Q: What is the target, and where does the binder sit?

A: It is a Gnk2-homologous domain of cysteine-rich receptor-like protein kinase 8 from Arabidopsis thaliana. The binder, a nanobody, sits on a mostly helical surface with an adjoining loop.

Q: Here is the target sequence: FYLNHDCPNRTTYSSNSTYSTNLKTLLSSFASRNASYSTGFQNIRAGQTPDRVTGLFLCRGDLSPEVCSNCVAFSVNESLTRCPNQREAVFYYEECILRYSHKNF

And here is the starting nanobody: QVQLQESGGGLVQPGGSLRLSCAASGTIPFKGLAGWYRQAPGKERELVASISSDDRTAYAESVEGRFTISRDNVKNTLYLQMNSLKPEDTAMYYCRDLFTDSWGQGTQVTVSS

In silico complex, binder last:
Amino acid sequence: FYLNHDCPNRTTYSSNSTYSTNLKTLLSSFASRNASYSTGFQNIRAGQTPDRVTGLFLCRGDLSPEVCSNCVAFSVNESLTRCPNQREAVFYYEECILRYSHKNF
Amino acid sequence: QVQLQESGGGLVQPGGSLRLSCAASGTIPFKGLAGWYRQAPGKERELVASISSDDRTAYAESVEGRFTISRDNVKNTLYLQMNSLKPEDTAMYYCRDLFTDSWGQGTQVTVSS
Repeated sequence: FYLNHDCPNRTTYSSNSTYSTNLKTLLSSFASRNASYSTGFQNIRAGQTPDRVTGLFLCRGDLSPEVCSNCVAFSVNESLTRCPNQREAVFYYEECILRYSHKNF
Repeated sequence: QVQLQESGGGLVQPGGSLRLSCAASGTIPFKGLAGWYRQAPGKERELVASISSDDRTAYAESVEGRFTISRDNVKNTLYLQMNSLKPEDTAMYYCRDLFTDSWGQGTQVTVSS
């Protein structure tokens, strides 16, 4: 399922920062019942400048909501495991893509 | 800050069952994502199951249908019910609270005849 990830070690945040809270809030929303798994796409923001986080997930269009949600939940957990304290990350799975950044997109 | 402690591991025969518990202390834990990971000897730590704040669950393909993650908000405890255990499930099992970025110390599960 996991293919690859990219989290450049150029911009970081501290574990107790407002950015950390905003990122975890955004990522938790992607794993919630209310996430857009039936459409397979969600692009949202959490927090305010300068601590705003933009994030998205995208599932393959031929997947059931259950497969999409499972992939997104795994990618959310893996991003904070493999890319601790990085402001930006992209995770690539066969089923879905997860991306977040301090930059707008 | 949250402290996590796993319990419930042990030695069990194939086909058996175990229930793991992860007790949390400190600030209100498990507000966001929480989960169970496992690490077998010589392998990378892998996510086994996760549960969201509104009880959306996700499972690794290798355990789906056999394991159930749950949470008790009164006791601040995360559970993993493991049924139909296989030798491949032998690993050190860890709980994690994503919101506080906290890990437990692990509990060993050994499935052997």

How should I read the results?

A: Nothing here is measured in a lab; structures and outcomes alike are computed. Each trial alters the baseline, the best design so far, and is compared with it. Numbering runs sequentially along each chain, without an antibody scheme.

Q: The first trial is S50R in CDR2, where serine grazes target A73 and N77. Is predicted binding gained or reduced?

A: Greatly reduced. No reliable pose emerges, perhaps because arginine is too long to fit against the helix.

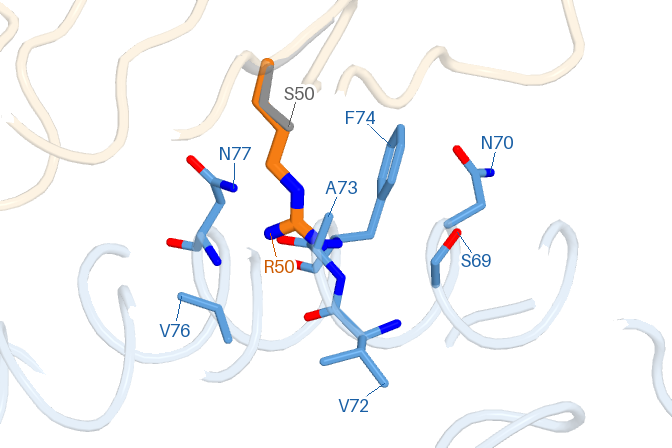
S50R is overlaid on the baseline pose near target A73 and N77, with the old side chain gray, the new one orange and target residues blue. Only one of the repeated predictions is pictured each time, with dashes for its possible hydrogen bonds; the text counts only contacts that most of the models share.

Q: Next come A58K in CDR2 and L98Y in CDR3. The alanine rests on target N70 and F74, the leucine on L80. How would you classify the variant's predicted effect?

A: Strongly affinity-reducing in the prediction, with no settled pose. Both substitutions bring polar groups to hydrophobic contacts, so either could be responsible.

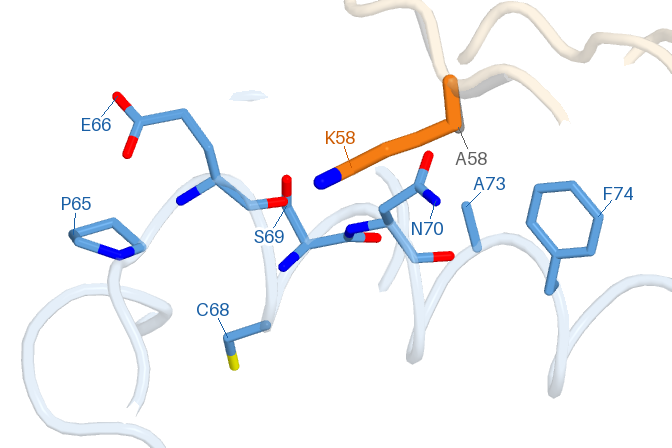
A58K is overlaid on the baseline pose near target N70 and F74.

Q: In CDR3, R96 hydrogen-bonds to target T81, and L98 touches target L80. Is the variant with R96Y and L98F predicted to bind less well than the baseline?

A: Yes, weaker binding is predicted. Y96 lies against target T81 without the hydrogen bond, while F98 reaches target K24, L27, V76 and L80. Losing arginine's polar contact may outweigh the broader packing, but the effects are not separated.

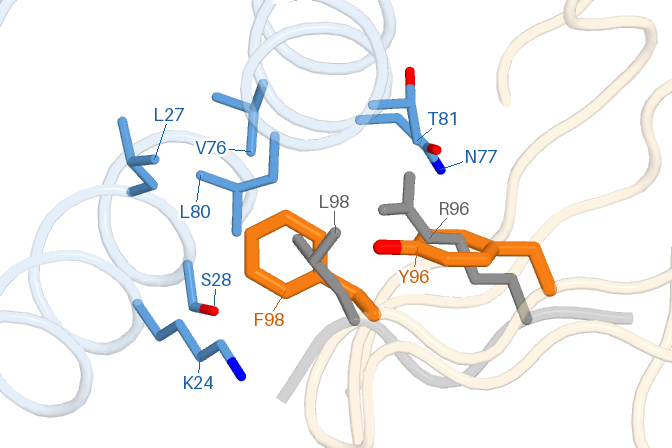
R96Y and L98F are shown with target K24, L27, V76, L80 and T81.

Q: D54 in CDR2 lies against target S32 and R33, making backbone hydrogen bonds with R33. Does D54N give better predicted affinity?

A: No, much poorer, and the pose is uncertain. Asparagine keeps the size but removes the charge, suggesting that an acidic group matters beside target R33.

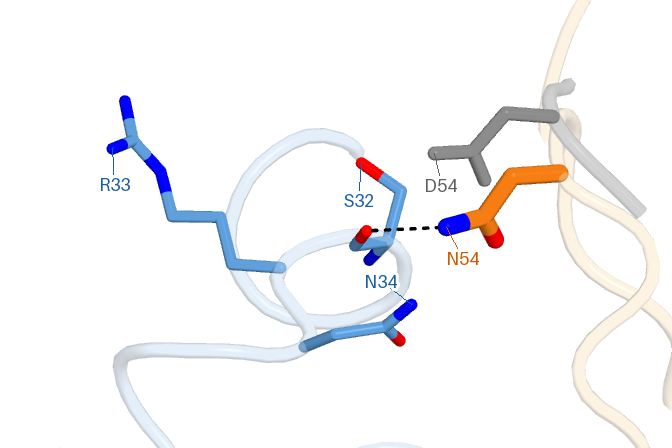
D54N is shown with target S32, R33 and N34.

Q: D54T replaces that same loop contact, alongside T100S at a CDR3 position with no steady target contact. Is this predicted to be a stronger partner?

A: No, a weaker one, without a dependable pose. Threonine also lacks the negative charge, though T100S may contribute.

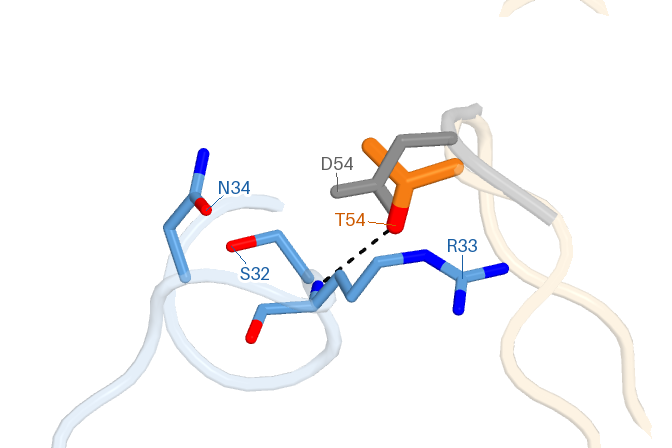
D54T is shown with target S32, R33 and N34.

Q: Now D54G comes with G32V in CDR1, where glycine makes no lasting contact. Should the binder stick better in the prediction?

A: No, much worse, and no clear pose forms. Glycine strips away the side chain facing target R33, and valine may constrain CDR1.

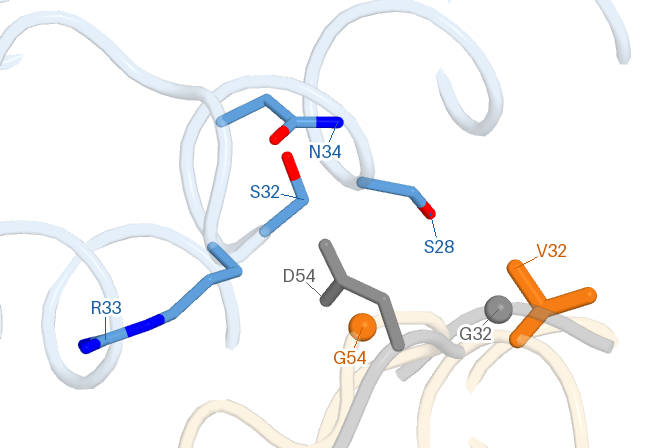
D54G and G32V are shown with target S28, S32 and R33.

Q: A58 touches target N70 and F74. F99 in CDR3 leans on target K24 and hydrogen-bonds to it through the backbone. Is predicted binding gained or reduced with A58E and F99P?

A: Sharply reduced, with the placement unresolved. Glutamate puts charge beside an aromatic ring, and proline restricts the CDR3 backbone; either might disrupt the fit.

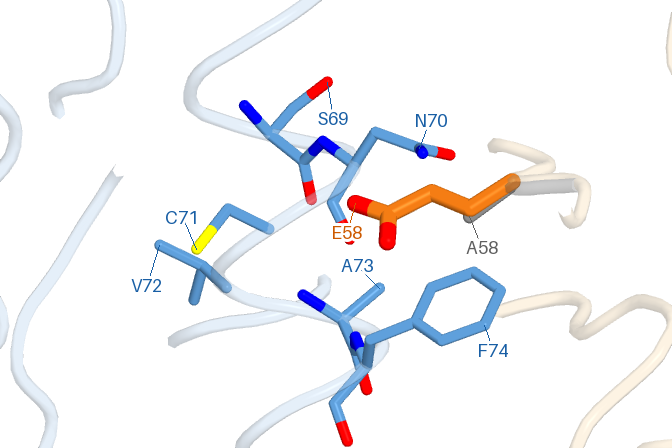
A58E is overlaid on the baseline pose near target N70, A73 and F74.

Q: A58I changes that alanine again, together with D55Y in CDR2, where aspartate only brushes target R33. How would you classify this pair?

A: Affinity-enhancing in the prediction, so both substitutions enter the baseline. I58 packs against target A73 and F74, while Y55 finds no steady contact. Binder F99 also gains target T21, and binder D101 bonds to target S15, although some CDR2 contacts go. Isoleucine plausibly suits the hydrophobic patch, but neither substitution is tested alone.

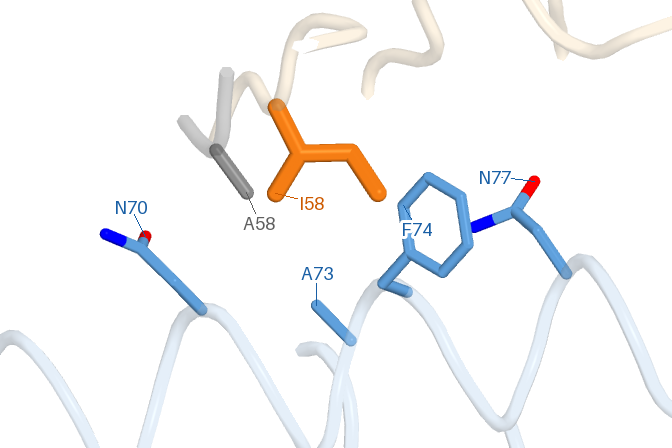
A58I is shown with target N70, A73 and F74.

Q: D101 in CDR3 hydrogen-bonds to target S15 and forms a salt bridge with target K24. Is the D101E variant expected to bind less well than the baseline?

A: Yes, weaker binding is predicted. Glutamate keeps both interactions, but binder R96 loses its bond to the backbone of target L80, and binder F99 leaves target T21. The extra length may shift CDR3 in this baseline.

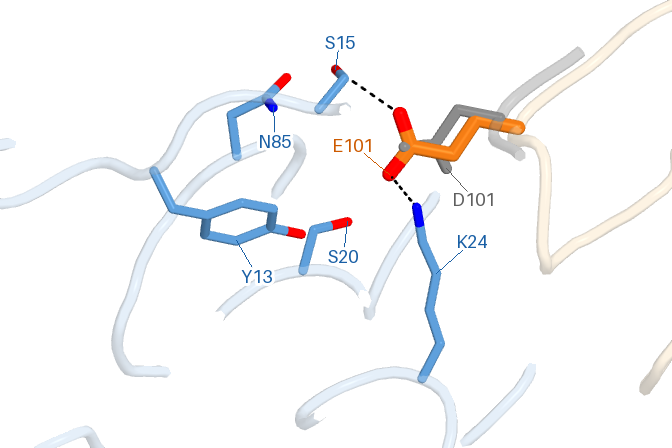
D101E is shown with target S15 and K24.

Q: R56 in CDR2 lies on target R33 and hydrogen-bonds to target Y37, S69 and N70. F99 touches target T21 and K24. Do R56Q and F99Y improve predicted affinity?

A: No, it is far poorer. Q56 keeps only the bond to target Y37, and Y99 only its packing on target K24. Shorter glutamine probably cannot span arginine's network, though tyrosine may share the blame.

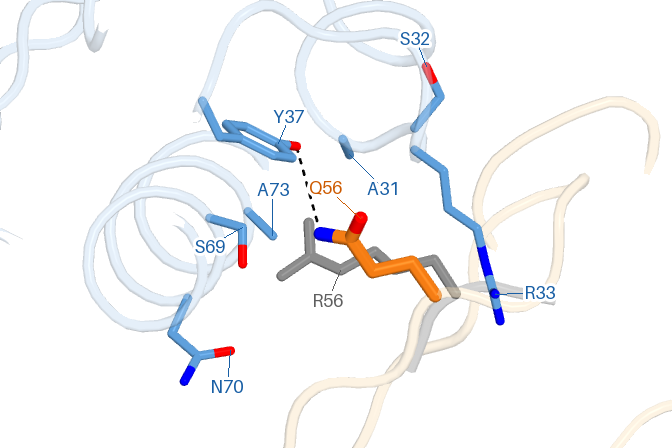
R56Q is shown with target R33, Y37, S69 and N70.

Q: I58 covers target A73 and F74, and F99 meets target T21 and K24. Are I58K and F99W predicted to make a stronger partner?

A: No, a far weaker one, with no trustworthy pose. Lysine brings charge to a hydrophobic patch, and tryptophan may be too bulky.

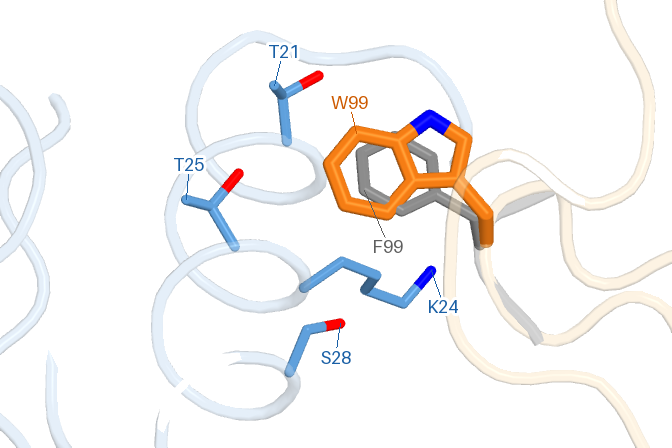
F99W is overlaid on the baseline pose near target T21, K24 and T25.

Q: L98 now rests on target N77 and L80, while D101 bonds to target S15 and K24. Is L98M with D101Y expected to stick better?

A: No, predicted binding is much worse, and the pose is unclear. Tyrosine cannot form the salt bridge, and flexible methionine may pack less firmly.

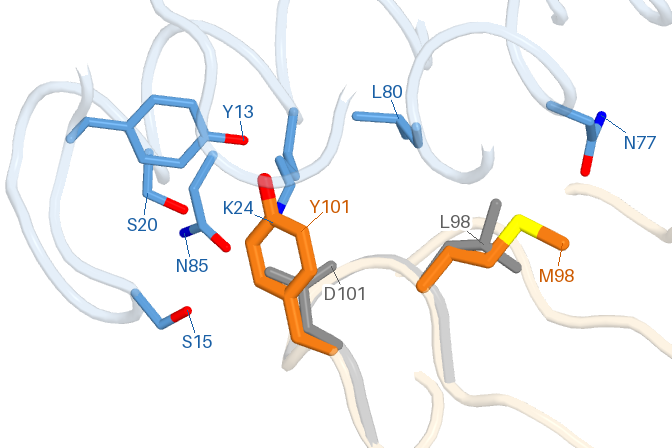
L98M and D101Y are overlaid on the baseline pose near target S15, K24, N77 and L80.

Q: Take G32S and L98F. The glycine has no steady contact, and the leucine touches target N77 and L80. Is predicted binding gained or reduced?

A: Greatly gained, and both are carried forward. Binder S32 hydrogen-bonds to target S28, while F98 spans target K24, L27, V76 and L80. Binder Y37 and R96 now bond to the backbone of target N77, as R96 releases target L80 and T81, and binder D101 releases target S15. The ring likely fills a hydrophobic space between the helices, but the credit belongs to the pair. Unlike the earlier L98F variant, this one retains R96.

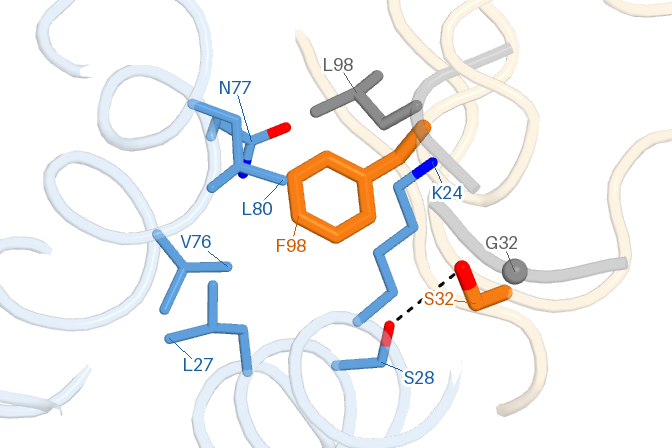
G32S and L98F are shown with target K24, L27, S28, V76 and L80.

Q: Y55 now makes a backbone hydrogen bond with target R33, and F99 still contacts target T21 and K24. How would you classify Y55H with F99M?

A: Strongly affinity-reducing, by prediction. Both backbone bonds survive, but M99 misses target T21, and binder D54 comes off target S32. Losing the phenyl ring may matter, though these small changes hardly explain so large a drop.

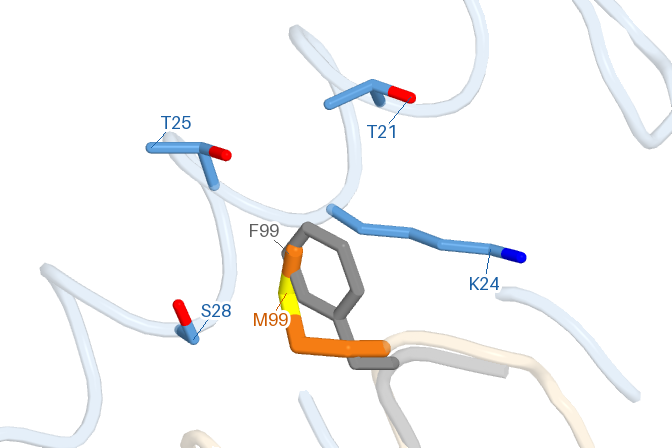
F99M is shown with target T21 and K24.

Q: In this baseline, D101 only grazes target K24. Is the D101E variant expected to bind less well here?

A: No, better binding is predicted, and E101 joins the baseline. It forms a salt bridge with target K24 and packs against K24 and L80. Earlier, aspartate already made that bridge and lengthening it was unfavorable; here the extra reach seems to restore a missing interaction.

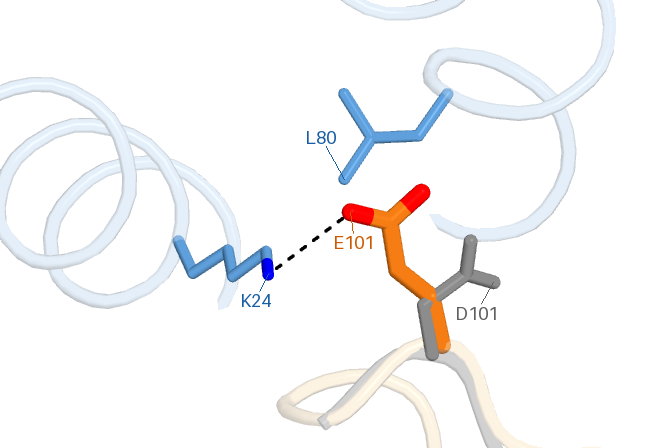
D101E is shown with target K24 and L80.

Q: S50 now hydrogen-bonds to target N77, and R96 to that residue's backbone. Do S50Q and R96G give better predicted affinity?

A: No, far poorer, with no convincing pose. Glycine cannot supply arginine's bond, and glutamine may crowd the helix, as suspected for S50R.

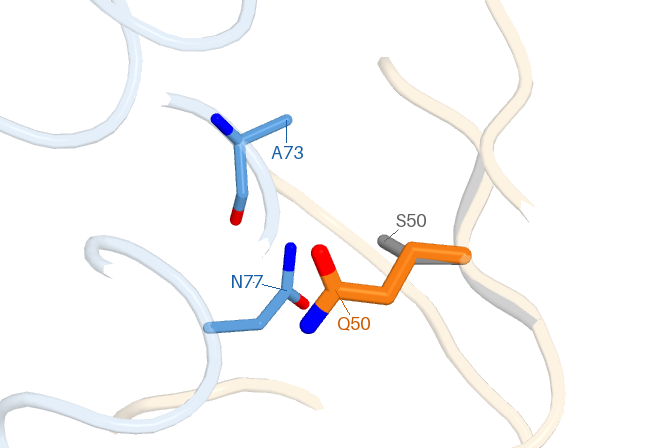
S50Q is overlaid on the baseline pose near target A73 and N77.

Q: Binder S32 hydrogen-bonds to target S28. Is S32F predicted to make a stronger partner?

A: No, a much weaker one. F32 touches target K24, S28 and L80, but the hydrogen bond disappears, binder D54 loses a backbone bond to target R33, and binder F99 leaves target T21. The ring probably intrudes on space that CDR3 uses.

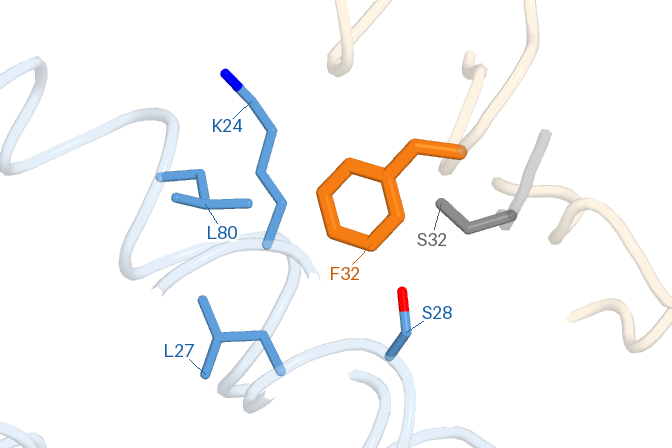
Binder S32F is shown with target K24, S28 and L80.

Q: F98 nestles among target K24, L27, V76 and L80. Is F98D expected to make the binder stick better?

A: No, predicted binding is far worse, with no well-defined pose. Burying a short, charged side chain among hydrophobic ones is likely costly, even with a lysine nearby.

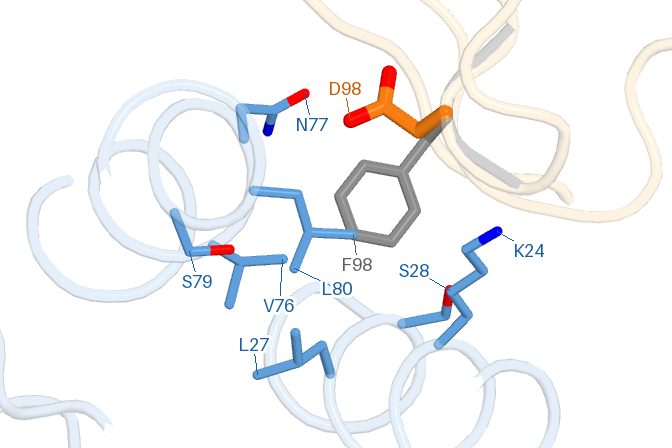
F98D is overlaid on the baseline pose near target K24, L27, V76 and L80.

Q: F98Q replaces the same ring, with the same neighbors. Is predicted binding gained or reduced?

A: Greatly reduced. Q98 hydrogen-bonds to target N77 and touches L80, but loses target K24, L27 and V76. Binder R96 also lets go of target N77. New hydrogen bonds apparently cannot replace the hydrophobic packing.

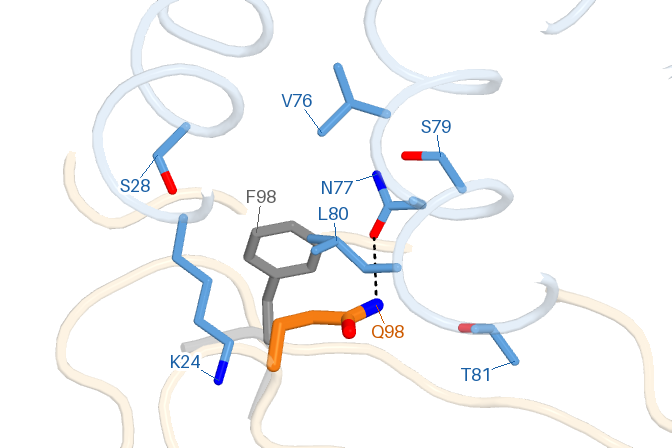
F98Q is shown with target K24, V76, N77 and L80.

Q: Which design comes out best overall?

A: The one carrying G32S, D55Y, A58I, L98F and D101E. It is predicted to bind far better than the start, with a confidently modelled interface.

Its sequence is: QVQLQESGGGLVQPGGSLRLSCAASGTIPFKSLAGWYRQAPGKERELVASISSDYRTIYAESVEGRFTISRDNVKNTLYLQMNSLKPEDTAMYYCRDFFTESWGQGTQVTVSS

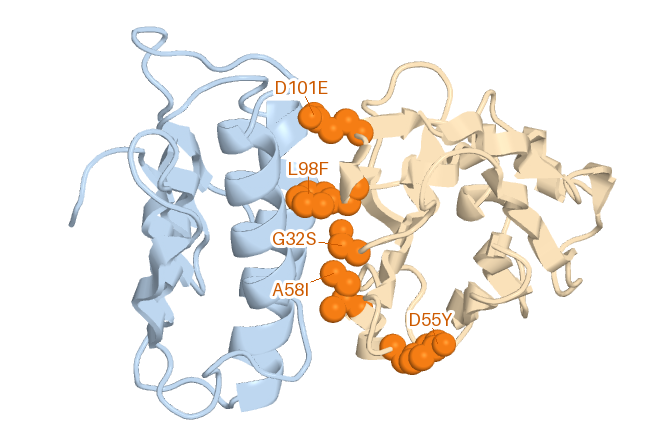
The final complex shows the target in pale blue and the binder in pale orange, with side chains that differ from the start as orange spheres.

Q: What does this target want from a binder?

A: The predictions favor hydrophobic packing bordered by well-placed polar groups. In CDR3, that means F98 against target K24, L27, V76 and L80, and F99 on target T21 and K24. An acidic residue at binder position 101 pairs with target K24, its preferred length depending on the surrounding design.

In CDR2, they favor acidic D54 beside target R33, long R56 reaching target Y37 and S69, and hydrophobic I58 on target A73 and F74, with framework L47 also covering F74. Small serines at binder positions 32 and 50 bond to target S28 and N77 respectively, while binder Y37 and R96 hold the backbone of target N77.

Single substitutions argue most clearly against bulk at binder positions 32 and 50, neutralizing D54, and polar replacements for F98. Charge at position 58 and replacing R56, R96 or F99 also look unfavorable, though that evidence comes only from paired substitutions.